# A nanobody against a co-chaperone DjlA N-terminal domain-containing protein

Target, from Alphaproteobacteria: MPDRTTLSPEDALVAIMVAVSVSDEAIQTSELVKIHGLVNNLPVFADYDADHLKTMATLVFDLFEEEDGLDALFGLVEQALPDRLYETAYALACDVAAADGRLDQIELRFLMELRYALDIDRLAAAAIERGARARHMTL

Starting nanobody, numbered sequentially like the target: DVQLVESGGGLVQPGGSLRLSCAASESIFRLGAMAWYRQGPGEQRELVAVITSRGTAAYADSVKGRFTISRDNAKNMVYLLMSNLRPEDTAVYYCNRVPPGPWGQGTQVTVSS

The two are predicted to dock like this:
């Protein structure tokens, strides 16, 4: 009986990244590989179990099929994520949104809702967004 | 019509088990994800476990491996099986939707030797 899914701060960050990636459809294997790449490159995920990533993706998809799914996701994130990591969550969401090379209205709406849900200072959010854009520029 | 009725609490020795039940109105249950929360003396209410309408569950670190959330969608019921209970699990336990709406009365769990 699987009872090993834990909603840790790392899981909350992964949930946010999944939510940005799949805001309008079921997650694809290529999307999971992209998220794995981000998880593997950041110090906050140094001890993160990759099996949790698949479980968190399933959780996010289940929530998005529900009537109040976005609010439920943000409620869970707020419970799991300490305040000091709220800007980290926003930065990861911005990086995922910017990395696709396409930024649609659904992703923009998700980022705005996330900023409000986490009560991220407007100047901090703007700086984070600019940093993400800068990292994803092409020549 | 927000109705949440928690039951199944009680006094139990450390290492013991309890099964909490939550009867939720159809209007709450229809919204999807359900959760158990708890509030110890002088503490903030904290999330213990969540379960989606499709049955995907996640747990707070403090209860990992000891608690199991489940649901019966036909009966609008949510359950929390608590095992290997510790004194720090002493709290009033509440069920709710996620994010929470108005709270029920909760059910007291006391773990004491």
């Amino acid at each position: 009986m699987p009872d090993r899914t834990t909603l840790s701060p790392e899981d909350a960050l992964v949930a946010i990244m999944v939510a940005v990636s799949v805001s309008d459809e079921a997650i694809q294997t290529s999307e999971l590989v992209k998220i794995h790449g981000l998880v593997n490159n950041l110090p906050v995920f140094a001890d993160y179990d990759a099996d949790h990533l698949k479980t968190m993706a399933t959780l996010v998809f289940d929530l998005f099929e529900e009537e109040d799914g976005l609010d439920a996701l943000f409620g869970l994130v707020e419970q799991a994520l300490p305040d000091r990591l709220y800007e980290t969550a926003y930065a990861l969401a911005c990086d995922v949104a910017a990395a696709d090379g396409r930024l649609d209205q659904i992703e923009l709406r998700f980022l705005m809702e996330l900023r409000y849900a986490l009560d991220i200072d407007r100047l901090a959010a703007a700086a984070i967004e600019r940093g993400a854009r800068a990292r994803h520029m092409t020549l | 019509d927000v109705q949440l009725v928690e039951s199944g609490g009680g006094l139990v020795q450390p290492g013991g088990s309890l099964r909490l039940s939550c009867a939720a109105s159809e209007s709450i249950f229809r919204l999807g994800a359900m959760a158990w929360y708890r509030q110890g003396p002088g503490e903030q209410r904290e999330l213990v476990a969540v379960i989606t309408s499709r049955g995907t569950a996640a747990y707070a670190d403090s209860v990992k491996g000891r608690f199991t959330i489940s649901r019966d969608n036909a009966k609008n019921m949510v359950y929390l099986l608590m095992s290997n209970l510790r004194p720090e699990d002493t709290a009033v336990y509440y069920c709710n939707r996620v994010p929470p709406g108005p709270w029920g009365q909760g059910t007291q769990v006391t773990v004491s030797s």

All structures and effects described here were computed, not measured in experiments.

## T52H/Y59N

Once T52H/Y59N was in the sequence, predicted affinity was far lower than for the starting design, which remained the template. In CDR2, T52 had hydrogen-bonded to target D62 and rested against D62 and L63, while the backbone of Y59 had paired with that of target T5 and L7. The variant could not be placed reliably. Histidine may have been too bulky, but the two mutations were not separated.

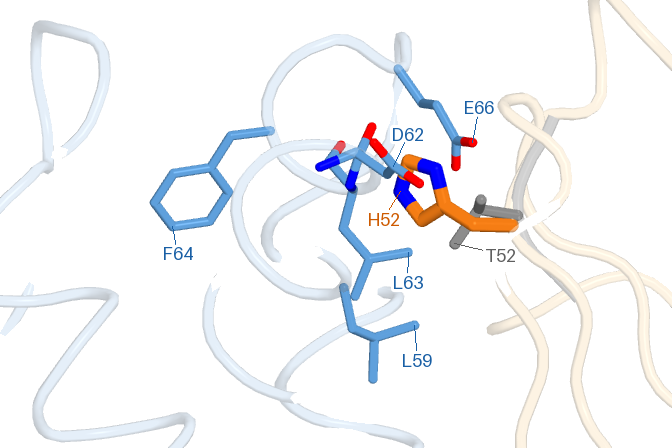
T52H overlaid on the earlier pose near target D62 and L63, with the old side chain gray, the new one orange and target residues blue. These views use one predicted model apiece and draw its polar contacts as dashes; only those that persist from model to model count as bonds in the text.

## T56L

Against the template, T56L was computed to bind worse. In CDR2, T56 had packed against target L59 and hydrogen-bonded to D62. Leucine cannot make that bond, a plausible reason for the decline, although the variant's pose was too uncertain to confirm it.

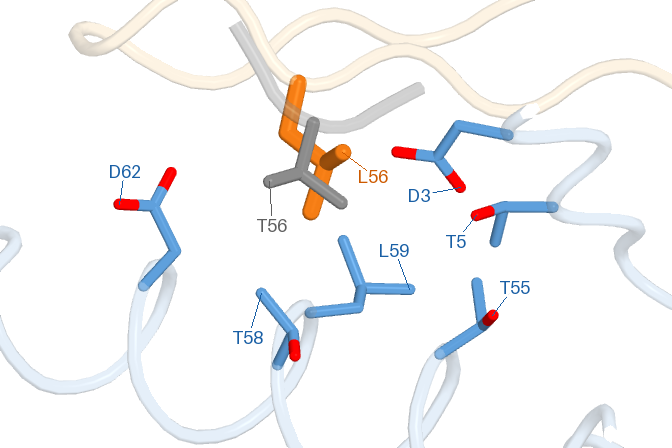
T56L near target T55, T58, L59 and D62.

## A58Q/R97H

In silico, A58Q/R97H lowered affinity sharply. A58 in CDR2 had grazed target T5, L7 and L59, and R97 in CDR3 had formed a salt bridge with target D68. No dependable pose emerged. A long polar side chain in largely nonpolar surroundings and the loss of a positive charge were both possible causes.

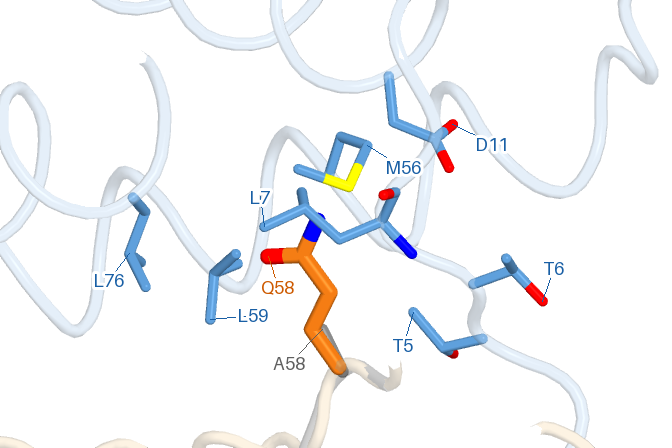
A58Q overlaid on the earlier pose near target T5, L7 and L59.

## L31R

With L31R in place, predicted affinity rose, and this variant became the template. L31 in CDR1 had lain at the edge of target E66 and E67. Arginine made similarly light contact, extending to E65. No firm new interaction explained the gain, though a positive charge probably suited this acidic loop.

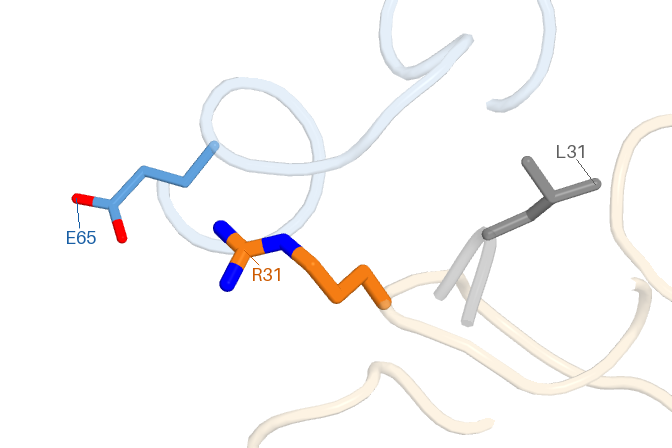
L31R near target E65, with the old binder overlaid on the new pose.

## G32E/Y59Q

Relative to the L31R template, G32E/Y59Q was predicted to bind worse. E32 in CDR1 only brushed target E66, as glycine had, but brought negative charge to the acidic loop. Q59 preserved the backbone bonds to target T5 and L7 yet lost the tyrosine's packing against R4. Binder T52 also left target L63, and binder K64 left T6. Either mutation could have been responsible.

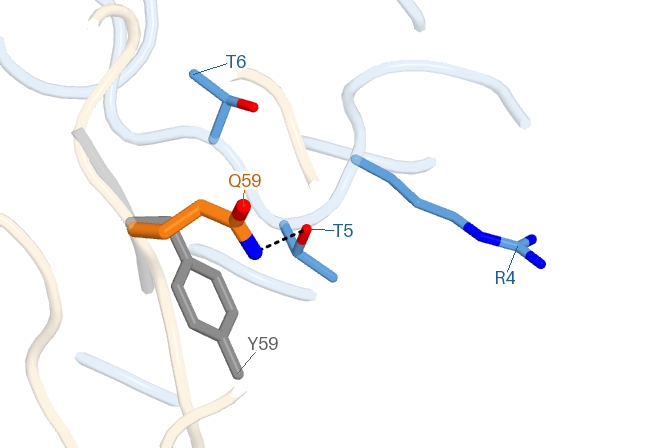
Y59Q beside target R4, T5 and T6.

## T52V/V98F

In the model, T52V/V98F reduced affinity. V52 still packed against target D62 and L63 but lacked the hydroxyl that had bonded to D62. In CDR3, F98 retained the valine's contacts with target A72 and L76 and also reached G75. Elsewhere, binder V50 lost target L76, and binder D61 replaced K64 against target T6. The added aromatic surface apparently did not offset the losses, and may have caused some.

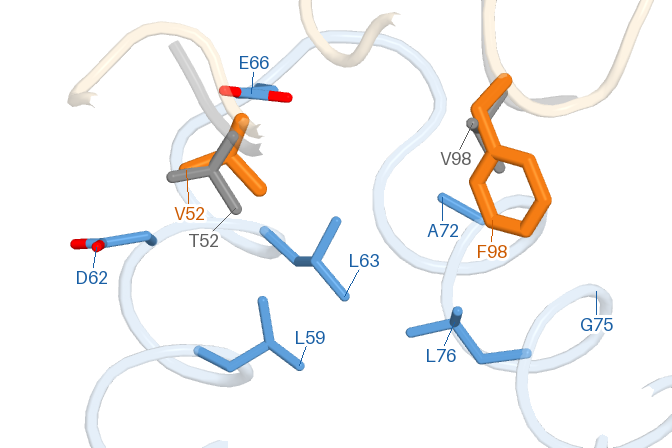
T52V and V98F with target D62, L63, A72, G75 and L76.

## S53D

After S53D was introduced, predicted affinity was about unchanged, and the template was kept. S53 in CDR2 had bonded to target E66 through both backbone and side chain. Aspartate preserved the backbone bond and substituted packing for the other, suggesting that the serine hydroxyl was dispensable. Binder T52 gained contact with target L59, while framework T68 lost its bond to target R4.

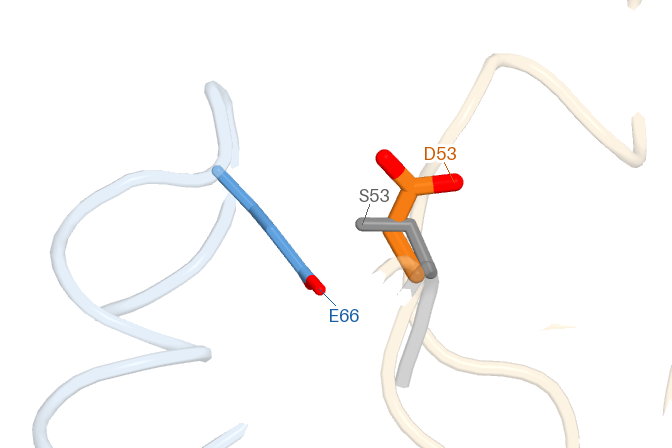
S53D beside target E66.

## S53N/A58V

Compared with the template, S53N/A58V was computed to bind better, and both mutations were carried forward. N53 engaged target E66 as aspartate had, without the negative charge. V58 turned the alanine's glancing contacts into packing against target L7 and L59, a natural fit for a compact hydrophobic residue and a likely, though unisolated, source of the gain. The pose shifted: framework L47 traded its backbone bond to target Q79 for packing on T6, and binder V50 and T52 eased away from target L76 and L63, respectively.

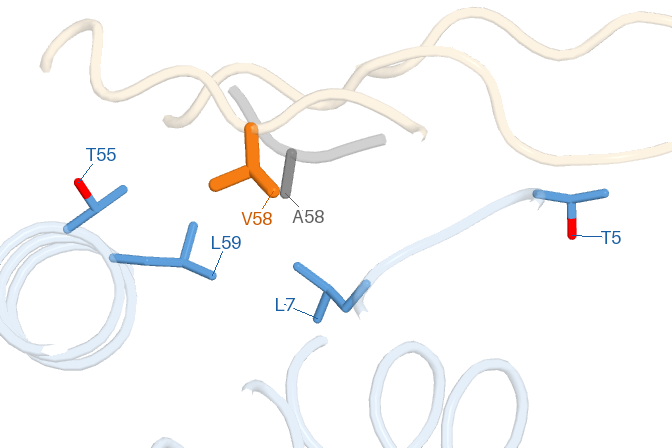
A58V among target T5, L7, T55 and L59.

## V50F/R54Y

In silico, V50F/R54Y weakened binding greatly. In CDR2, F50 packed against target L59 and L76, where valine had only skimmed L76. Y54 lay against target D62 and E65 but could not reproduce the arginine's salt bridge to E65. The lost charge pair, crowding by phenylalanine, or both may have outweighed the extra packing.

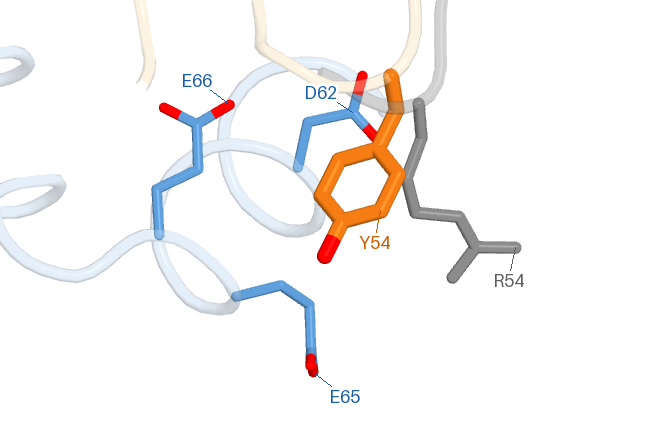
R54Y near target D62, E65 and E66.

## A33N/R97Y

Once A33N/R97Y was present, predicted affinity fell steeply. The backbone of A33 in CDR1 had bonded to target E66, whereas N33 packed against L63 instead. Y97 lost the salt bridge to target D68 and found no lasting partner. As the pose shifted, binder N53 also lost its backbone bond to E66, and binder R31 lost a salt bridge it had made with D68 in the template. Regained contacts with target R4, L76 and Q79 evidently did not compensate for the weakened hold on the acidic loop.

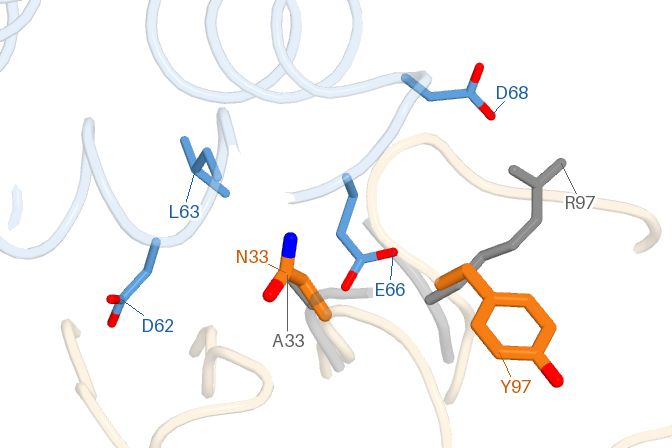
A33N and R97Y with target D62, L63, E66 and D68.

## A57S/R97H

Set against the template, A57S/R97H was roughly equivalent in predicted affinity and was not adopted. A57 in CDR2 had only grazed target T55, and neither new residue made a persistent contact. The salt bridge from position 97 to target D68 thus seemed expendable here, perhaps because binder R31 now packed against D68. This cast suspicion on A58Q in the earlier A58Q/R97H variant, although the templates differed.

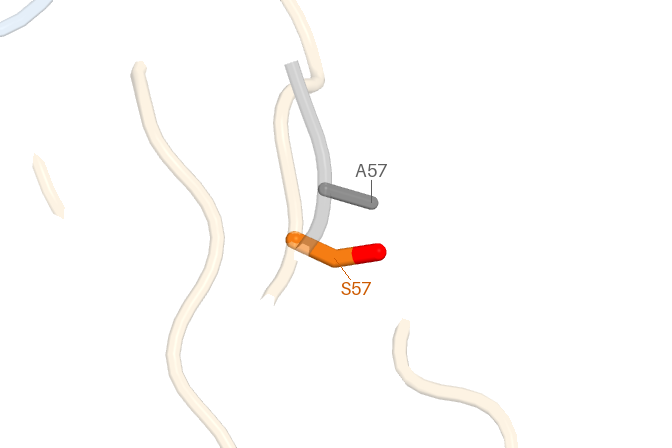
A57S, with no target residue close enough to be drawn.

## G32L/R54Y

In the calculations, G32L/R54Y lowered affinity substantially. No trustworthy pose was obtained, so the new contacts were unknown. G32 had lain lightly against target E66, an unpromising neighbor for leucine, and R54 had paired with target E65. Both variants containing R54Y had now fared very poorly, which implicated the loss of that arginine without isolating it.

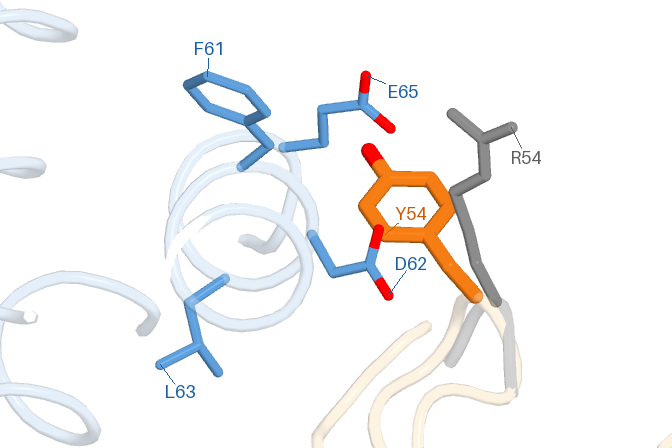
R54Y overlaid on the earlier pose near target F61, D62, L63 and E65.

## T52S

With T52S in the sequence, predicted affinity stayed about the same, and the template retained threonine. Serine kept both the hydrogen bond and the packing with target D62. Binder L47, V50 and A60 gained contacts with target L7, L76 and T6, respectively, to no clear benefit. Together with the histidine and valine variants, this suggested that a small hydroxyl-bearing residue suited position 52.

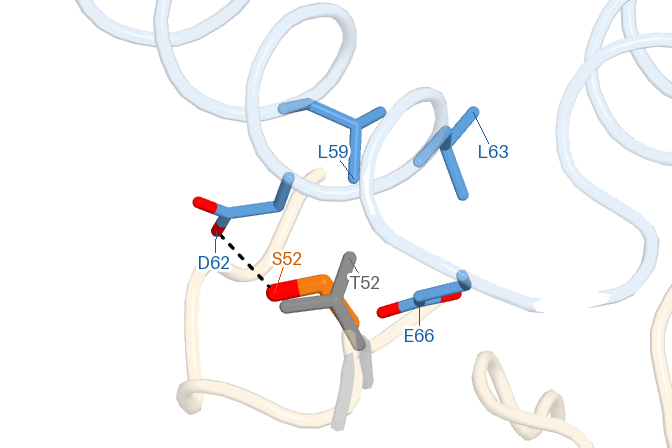
T52S near target L59, D62, L63 and E66.

## G32R/V58N

Versus the template, G32R/V58N was computed to bind worse. R32 packed against target E67 and took over the D68 salt bridge from binder R31, which gained a backbone bond to E67. N58 still touched target L7 but lost the valine's contact with L59, although binder T52 gained one. Since the CDR1 changes looked favorable, a polar amide between two leucines was the likelier liability.

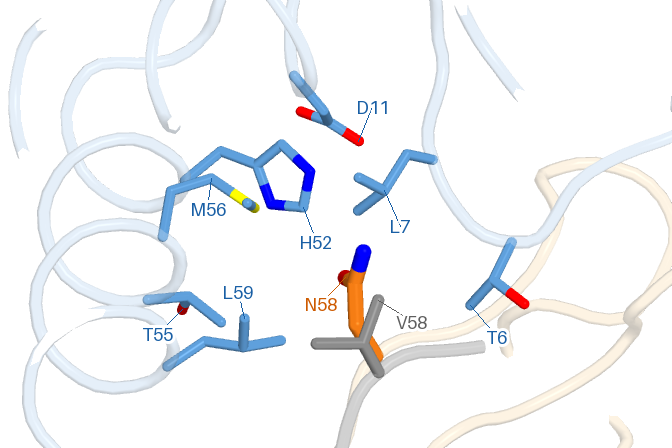
V58N among target L7, T55, M56 and L59.

## G32R/V50A

In silico, G32R/V50A raised affinity, and the variant became the template. R32 again packed against target E67 and paired with D68 in place of binder R31, whose backbone bonded to E67. A50, like valine, made only marginal contact with target L76. The pose shifted, moving binder L47 from target T6 back to its backbone bond with Q79 and returning binder T52 to target L63. Arginine plausibly helped through charge complementarity, and alanine may have allowed the shift, but neither was tested alone.

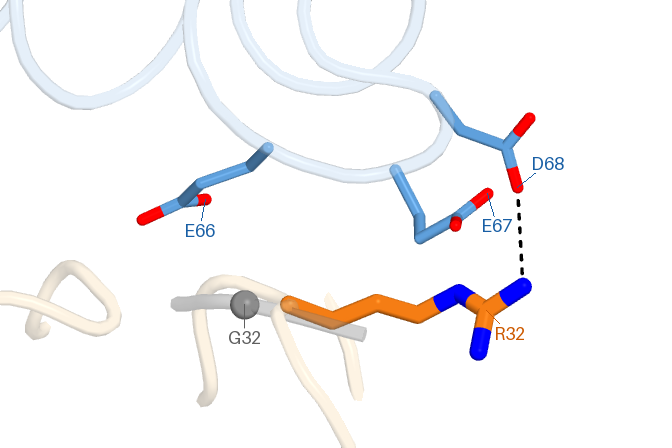
G32R beside target E66, E67 and D68.

## The resulting design

The best design carried L31R/G32R/V50A/S53N/A58V. It was predicted to bind far better than the starting nanobody, with a confidently modelled interface.

Final sequence: DVQLVESGGGLVQPGGSLRLSCAASESIFRRRAMAWYRQGPGEQRELVAAITNRGTAVYADSVKGRFTISRDNAKNMVYLLMSNLRPEDTAVYYCNRVPPGPWGQGTQVTVSS

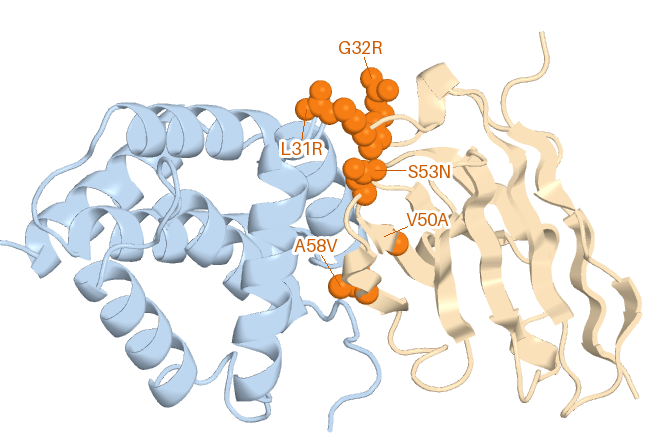
The final complex, with the target pale blue, the binder pale orange and side chains that differ from the start as orange spheres.

## What the predictions favor

The predictions favor positive charge facing the target's acidic E65–D68 loop. In the final model, binder R31 paired with E67, R32 with D68 and R54 with E65, while the backbones of A33 and N53 bonded to E66. Position 53 tolerated serine, aspartate or asparagine, and R97 appeared dispensable.

Along the adjoining target helix, small hydroxyl-bearing residues were preferred for bonding to D62: threonine or serine at binder position 52, and threonine at 56. Position 58, facing target L7 and L59, favored a compact hydrophobic residue such as valine.

Binder Y59 held the target's N-terminal segment through backbone bonds to T5 and L7 and packing against R4, supported by framework D61, K64, F67 and T68. Binder V98 and P99 supplied modest nonpolar side chains against target D71, A72 and L76, and framework L47 met Q79.

The predictions argue against leucine at binder position 56. More tentatively, because these mutations came in pairs, they discourage tyrosine at 54, glutamate or leucine at 32, asparagine at 33, amides at 58 or 59, histidine or valine at 52, and phenylalanine at 50 or 98. Matching the target's charge and hydrogen bonding generally fared better than adding bulk.